Interviewer: What surface of the target, a MaoC dehydratase-like protein from Paracoccus, does this nanobody cover?

The target sequence is: MMADRQNGTGWSFGPVSGPEMAQWCALLRDDNAIHLRREAAEAAGFGPRRVNPGPANLAYVISAAMAAHPQAEFAEIAAFFAGNVFEGDRLAVALTPGPGGTLYAEGRAAPVLQVQFTFKEHD

The starting nanobody, numbered sequentially along its chain, is: QLQLVESGGGLVQAGGSMRLSCAASGTFDIILVGWHRQAPGKQRELVAKIILDDTNLDDSVKGRFTISRDNTKNTVYLQMNSLKVEDTAVYYCAALIWDGRARYYWGQGTQVTVSS

A model of the two together, with the target as the first chain:
């Protein structure tokens, strides 16, 4: 899932798909059933939709930041996971001064993920 | 400690091909890889990135370069075809790594020189 940029609106991703979540779990060696089976997500209190793995959510924010700062050397990244992304969610990244980025799920006002990052300085 | 190691650079004639590799030392999950290059006297620039199997390439290399991930998740490749003299640069990989926290690492770079 690639960052999509529209005129003046920022970056959008999704909708988050089951097959994509399975690919993430394979990559991350994450076999937590809440990512893979809706019944497991419901039993864990998240349902009825499966939960996207946290590192995948981070990738959306960093991908948008790379597109916005193609000549920047990223140095440090601090991620604060505030909520969950669910299958079917459409996502938006708002890049912020400082520099940073915030991930939102469409239809929910509270951020899902807040990221702060730095760029490496050159002599 | 984790290192990103680029390999595969060297001297190649214009029109030729070369494959660069980016591998992480140790057992870490590479979430996102970007390939950057810095030509003499120019700023470093993002050339390609990959997240899972989704790729994005800079317009200057579309149709000539391909970024891919092999079946093992610790290695990402940049396949460079139809090389031009203007592709001469130091190529750096950079990766977002997950090991319970987010970390961003740069490789040391590998020289690609395209001769006419």
């Amino acid at each position: 899932m690639m960052a999509d940029r529209q005129n003046g609106t920022g970056w959008s991703f999704g909708p988050v798909s089951g097959p994509e979540m399975a690919q993430w779990c394979a990559l991350l060696r994450d076999d937590n059933a809440i990512h893979l089976r809706r019944e497991a997500a419901e039993a864990a209190g998240f349902g009825p939709r499966r939960v996207n793995p946290g590192p995948a959510n981070l990738a959306y924010v960093i991908s948008a930041a790379m597109a916005a700062h193609p000549q920047a050397e990223f140095a440090e990244i601090a991620a604060f996971f505030a909520g969950n992304v669910f299958e079917g969610d459409r996502l938006a990244v708002a890049l912020t001064p400082g520099p940073g980025g915030t991930l939102y799920a469409e239809g929910r006002a509270a951020p899902v993920l807040q990221v702060q990052f730095t760029f490496k300085e050159h002599d | 400690q984790l290192q990103l190691v680029e390999s595969g650079g060297g001297l190649v004639q214009a029109g030729g091909s070369m494959r660069l590799s980016c591998a992480a030392s140790g057992t870490f999950d590479i979430i996102l890889v970007g390939w950057h290059r810095q030509a003499p006297g120019k700023q470093r620039e993002l050339v390609a990135k990959i997240i899972l199997d989704d790729t994005n390439l800079d317009d200057s290399v579309k149709g000539r370069f391909t970024i891919s991930r092999d079946n093992t998740k610790n290695t990402v490749y940049l396949q460079m075809n139809s090389l031009k003299v203007e592709d001469t640069a130091v190529y750096y990989c950079a990766a977002l790594i997950w090991d319970g926290r987010a970390r961003y690492y740069w490789g040391q770079g590998t020289q690609v020189t395209v001769s006419s």

Designer: A largely hydrophobic helical patch, including target Trp24, Leu28, Pro55, Leu58, Ala59, Ile62 and Met66, bordered by charged Arg29 and Glu73. Every structure and outcome here is computed, not measured.

Interviewer: Is the mutant with L32D and T55Y a weaker or stronger partner for the target?

Designer: Far weaker, the predictions say. Binder Leu32, in CDR1, rests against target Ile62, Ser63 and Met66, while binder Thr55 makes no lasting contact. The mutant has no reliable pose. Burying a charge is the likely problem, though the replacements come together.

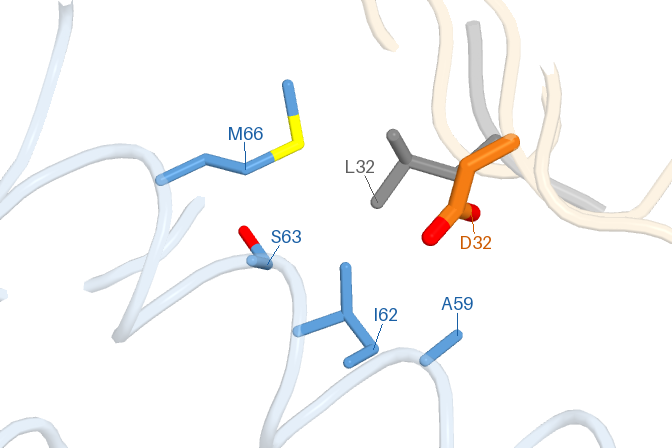
L32D, with the old side chain gray, the new one orange, and target Ala59, Ile62, Ser63 and Met66 blue. In every panel, a dashed line is a polar contact in that particular model; a bond that most other predictions lack is treated as absent in the text.

Interviewer: Say what L96E does to the interaction.

Designer: It greatly loosens the predicted interaction. Binder Leu96, in CDR3, lies against target Leu58 and Ile62, and with glutamate no convincing complex forms. Those hydrocarbon neighbours presumably cannot compensate a carboxylate for losing its water.

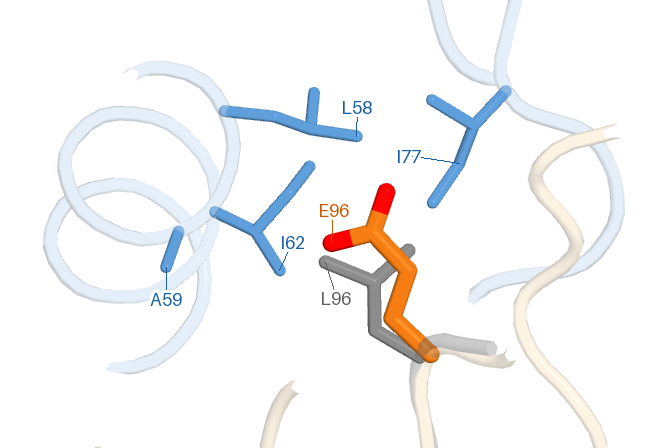
L96E laid onto the earlier pose, beside target Leu58, Ala59, Ile62 and Ile77.

Interviewer: Would you expect L52W to loosen the binder's hold?

Designer: Yes, the modelled hold loosens sharply. Binder Leu52, in CDR2, touches target Gln23, Trp24 and Leu27. Tryptophan trades target Leu27 for Glu20, and binder Asp53 loses its hydrogen bond to target Gln23, suggesting that the bulky ring disturbs the loop.

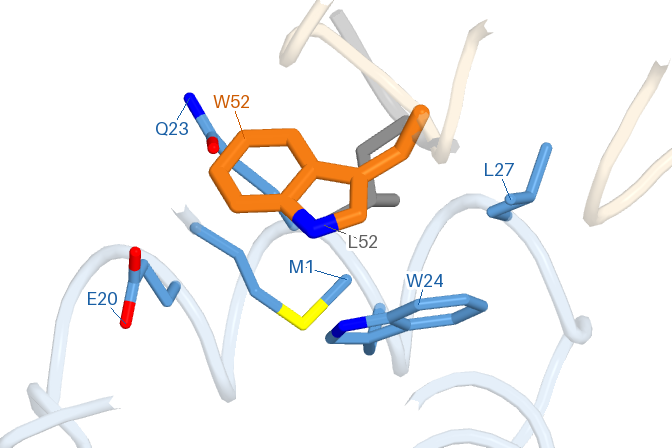
L52W beside target Glu20, Gln23, Trp24 and Leu27.

Interviewer: Does I51Y weaken or strengthen the grip?

Designer: It strengthens the predicted grip, and this mutant becomes the parent sequence. Binder Ile51, in CDR2, touches target Trp24 and Ala59; tyrosine also reaches Tyr60 and Ser63. That broader packing seems to outweigh the hydrogen bonds that binder Lys49 and Asp54 no longer make with the target backbone.

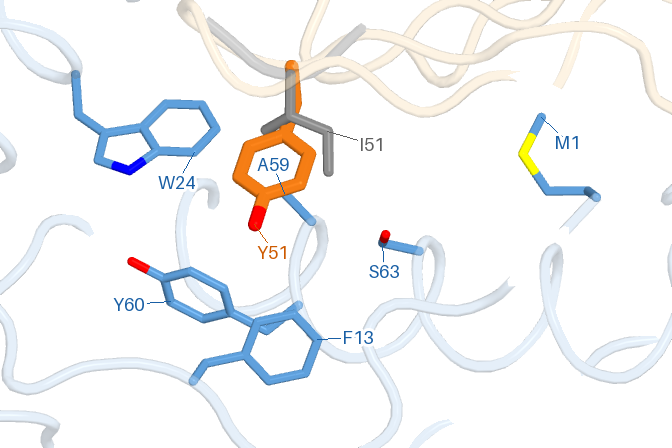
I51Y beside target Trp24, Ala59, Tyr60 and Ser63.

Interviewer: Do I31T, G34R, N56D and L96H make a weaker or stronger partner?

Designer: A far weaker one in the predictions, with no dependable pose. In the parent sequence, binder Ile31 meets target Trp24, Pro55 and Ala59, and binder Leu96 meets Leu58 and Ile62. Both become more polar, while charges replace binder Gly34, near target Met66, and binder Asn56, hydrogen-bonded to target Asp4. Any could contribute.

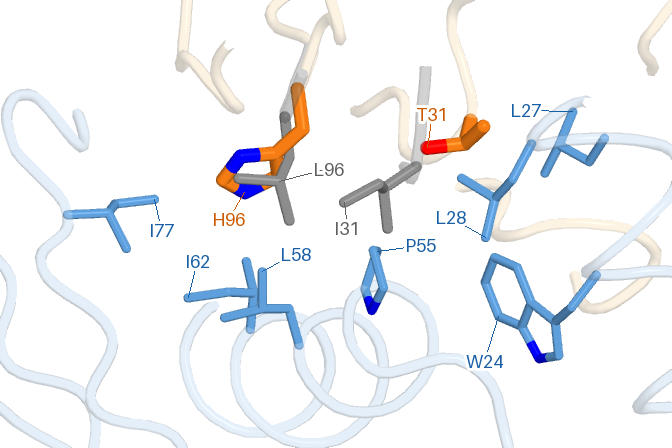
I31T and L96H laid onto the earlier pose, beside target Trp24, Pro55, Leu58 and Ile62.

Interviewer: Say what D29S and I31L do to the interaction.

Designer: They tighten the computed interaction, and both enter the parent sequence. In CDR1, Ser29 gives up aspartate's salt bridge with target Arg29 and hydrogen-bonds to the backbone of target Leu27. Binder Leu31 keeps target Trp24 and Pro55 and exchanges Ala59 for Leu28, which binder Trp98 now touches too. Neither replacement can take the credit alone.

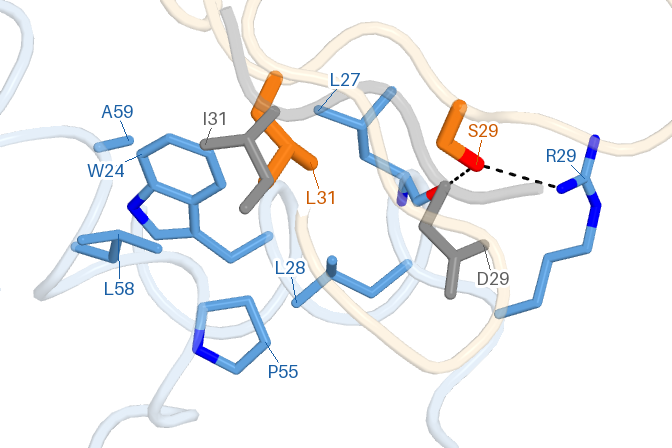
I31L and D29S beside target Trp24, Leu27, Leu28, Arg29 and Pro55.

Interviewer: Would you expect S29W, L31M, G34V and Y51M to loosen the hold?

Designer: Yes, I would expect a much looser hold. Binder Met31 keeps leucine's partners, Val34 meets target Met66, and binder Met51 packs broadly around target Trp24. But binder Trp29 loses serine's hydrogen bond, and the backbone bond between binder Leu46 and target Pro70 disappears. Added bulk may spoil the fit.

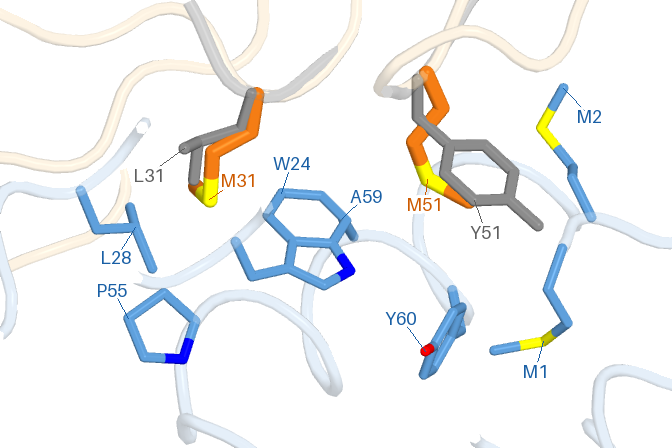
Y51M and L31M beside target Met2, Trp24, Leu28, Pro55 and Tyr60.

Interviewer: Does N56S weaken or strengthen the grip?

Designer: Neither, the predicted grip is essentially unchanged, and the parent sequence stays. This CDR2 residue moves from touching target Asp4 to touching Met2, near the chain's start, where the exchange apparently matters little.

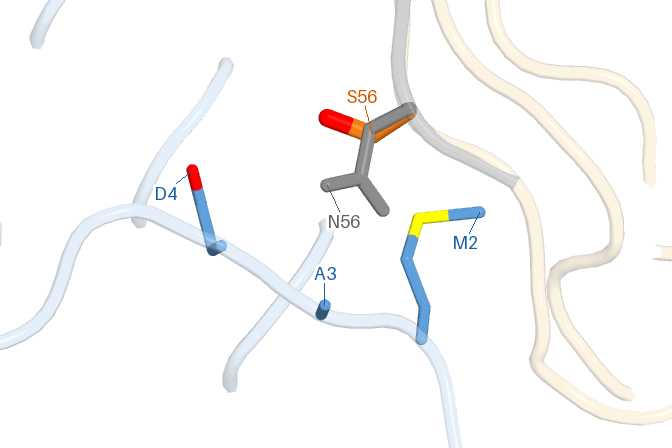
N56S beside target Met2, Ala3 and Asp4.

Interviewer: Is the mutant pairing D53G with N56S a weaker or stronger partner?

Designer: Weaker, as modelled. Glycine removes the hydrogen bond from binder Asp53 to target Gln23, and binder Ser56 only grazes the target. Since N56S alone is neutral, D53G probably causes the loss, perhaps through that bond or a floppier loop.

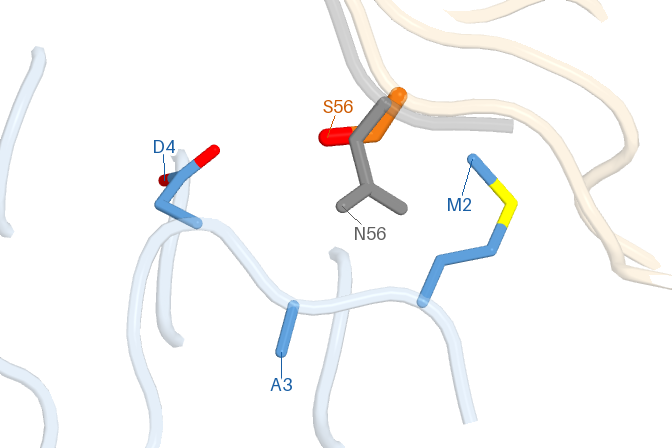
N56S near target Met2, Ala3 and Asp4.

Interviewer: Say what D54P and L96I do to the interaction.

Designer: They loosen the predicted interaction severely. Binder Ile96 keeps target Ile62 but leaves Leu58 and Ala59 for Ile77. Binder position 54 has no stable contact either way, yet neighbouring Asp53 loses its hydrogen bond. Proline's rigid backbone or isoleucine's different branching could be responsible.

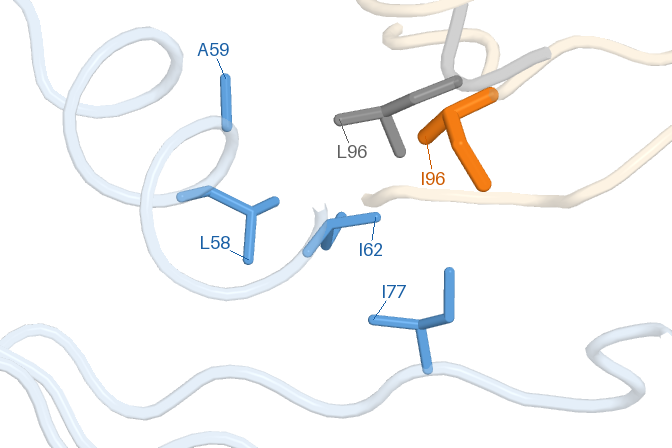
L96I beside target Leu58, Ala59, Ile62 and Ile77.

Interviewer: Would you expect I30V, L31D, L52T and Y104R to loosen the hold?

Designer: Yes, the computed hold is far looser, and no credible pose emerges. Binder Ile30 only brushes target Leu27, and binder Leu52 lies on Gln23 and Trp24. I suspect the new charges more: binder Leu31 faces target Trp24, Leu28 and Pro55, and binder Tyr104 faces Met66, Phe74 and Ile77, all hydrophobic.

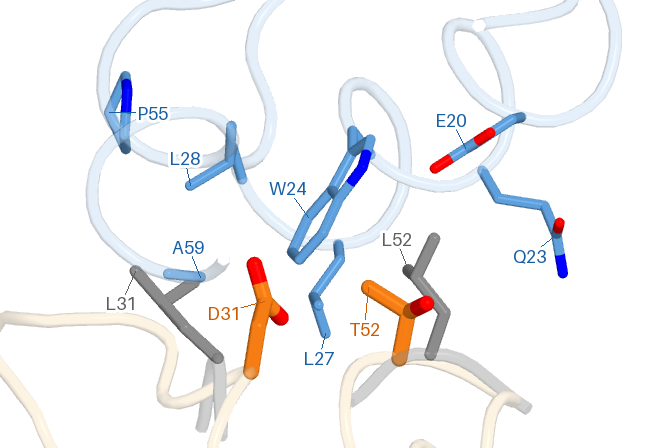
L31D and L52T laid onto the earlier pose, beside target Gln23, Trp24, Leu28 and Pro55.

Interviewer: Do Y51I and Y104E make a weaker or stronger partner?

Designer: A much weaker one, by prediction, and it sits differently. Binder Ile51 touches target Pro55 instead of Phe13, Trp24 and Tyr60, while binder Glu104 leaves the patch around target Phe74 and just grazes Arg29. That oily patch plausibly disfavors a charge.

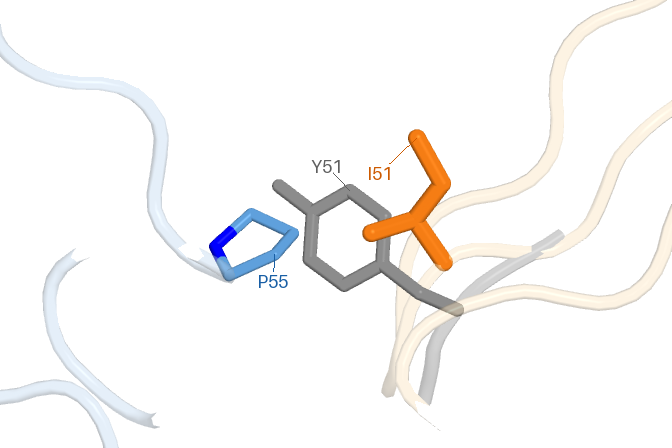
Y51I beside target Pro55, with the old binder laid onto the new pose.

Interviewer: Say what A94I does to the interaction.

Designer: It greatly loosens the modelled interaction. Binder Ala94, in CDR3, scarcely reaches target Met66. Isoleucine presses against it, but the nanobody shifts, and its framework Arg44 loses the salt bridge with target Glu73. There seems to be little spare room here.

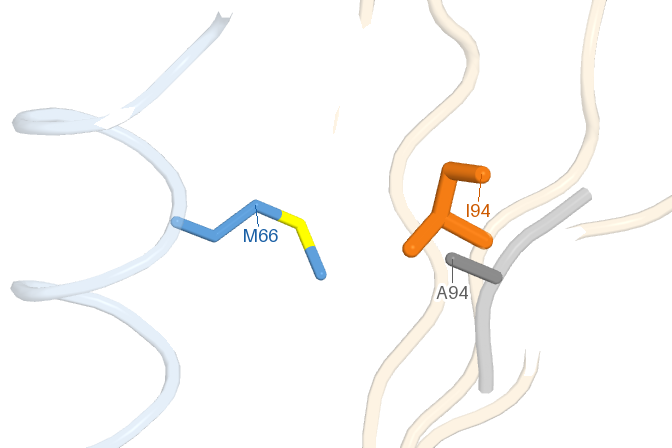
A94I beside target Met66.

Interviewer: Would you expect Y51I with Y104V to loosen the hold?

Designer: No, the predicted hold is about the same, and the parent sequence stays. Binder Ile51 touches target Trp24, Ala59 and Tyr60, while binder Val104 keeps only target Phe74. This differs from the Y51I, Y104E mutant only at position 104, so a small hydrophobic residue appears to suit that site far better than an acid.

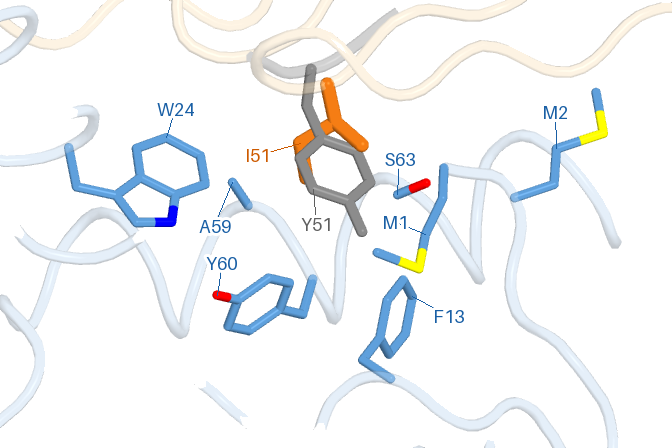
Y51I beside target Phe13, Trp24, Ala59 and Tyr60.

Interviewer: Do S29T, I30L, L52D and N56Q weaken or strengthen the grip?

Designer: They weaken the computed grip drastically. Binder Thr29 keeps the hydrogen bond to target Leu27, which binder Leu30 still only skims, and binder Gln56 loses touch with target Asp4. Binder Asp52 lies close to target Glu20, so repulsion is a plausible, though unisolated, cause.

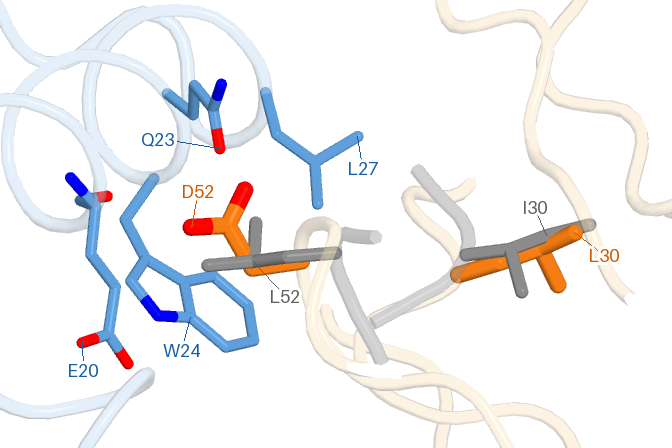
L52D and I30L beside target Glu20, Gln23, Trp24 and Leu27.

Interviewer: Is the mutant with F28V, Y51L, L52G and Y104I a weaker or stronger partner?

Designer: Stronger, the predictions say, and it becomes the parent sequence. Binder Leu51 keeps target Phe13, Trp24 and Tyr60 and adds Met2, Ala59 and Ser63, while binder Gly52 largely withdraws from contact. Binder Val28 gains a backbone hydrogen bond to target Arg29, and binder Ile104 retains target Phe74 and Ile77. Glycine may let its neighbour settle in, but the contributions cannot be separated.

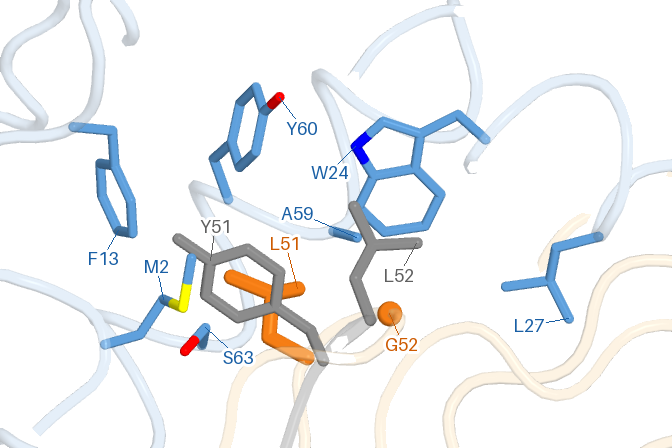
Y51L and L52G beside target Met2, Phe13, Trp24, Ala59, Tyr60 and Ser63.

Interviewer: Say what N56S does to the interaction in this parent sequence.

Designer: Nothing notable; the predicted interaction holds, and asparagine stays. Binder Asn56 only brushes target Met2, and serine makes no lasting contact, so there is apparently little to lose.

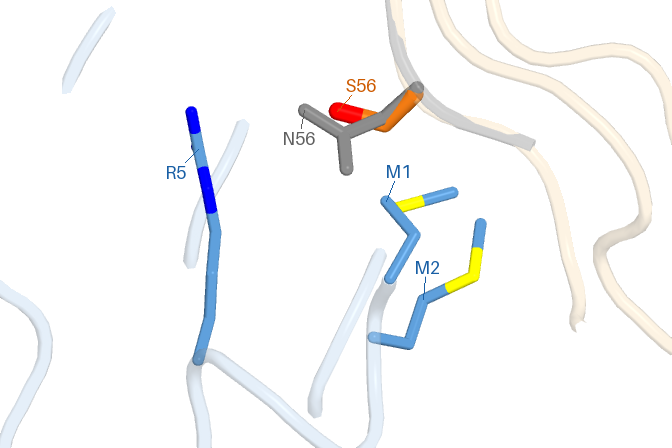
N56S beside target Met1, Met2 and Arg5.

Interviewer: Which design comes out best overall?

Designer: The one carrying F28V, D29S, I31L, I51L, L52G and Y104I, which is predicted to bind far better than the start.

Its sequence is: QLQLVESGGGLVQAGGSMRLSCAASGTVSILLVGWHRQAPGKQRELVAKILGDDTNLDDSVKGRFTISRDNTKNTVYLQMNSLKVEDTAVYYCAALIWDGRARIYWGQGTQVTVSS

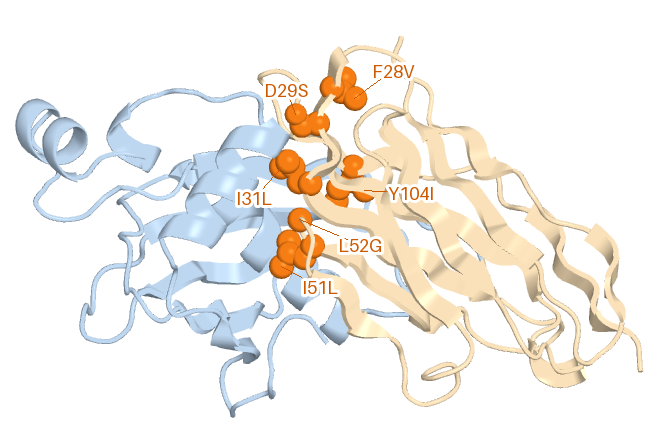
The final complex, with the target pale blue, the binder pale orange, and side chains that differ from the start as orange spheres.

Interviewer: What does this target want from a binder?

Designer: The predictions favor a hydrophobic centre: binder Leu31 on target Trp24, Leu28 and Pro55, binder Leu32 and Leu96 around target Ile62, and binder Trp98 on target Leu28 and Pro55. They favor leucine or tyrosine at binder position 51, against target Trp24 and Tyr60, and an uncharged, hydrophobic side chain at binder position 104, against target Phe74.

Polar contacts surround that centre. Binder Ser29 bonds to the backbone of target Leu27, binder Lys49 to target Ser63, and framework Gln43 and Arg44 to target Gln71 and Glu73. On the binder, the predictions argue against bulk at 52 and 94, glycine at 53, and acids at 96 and 104. Less certainly, because other replacements accompany them, they also disfavor acids at 31, 32 and 52.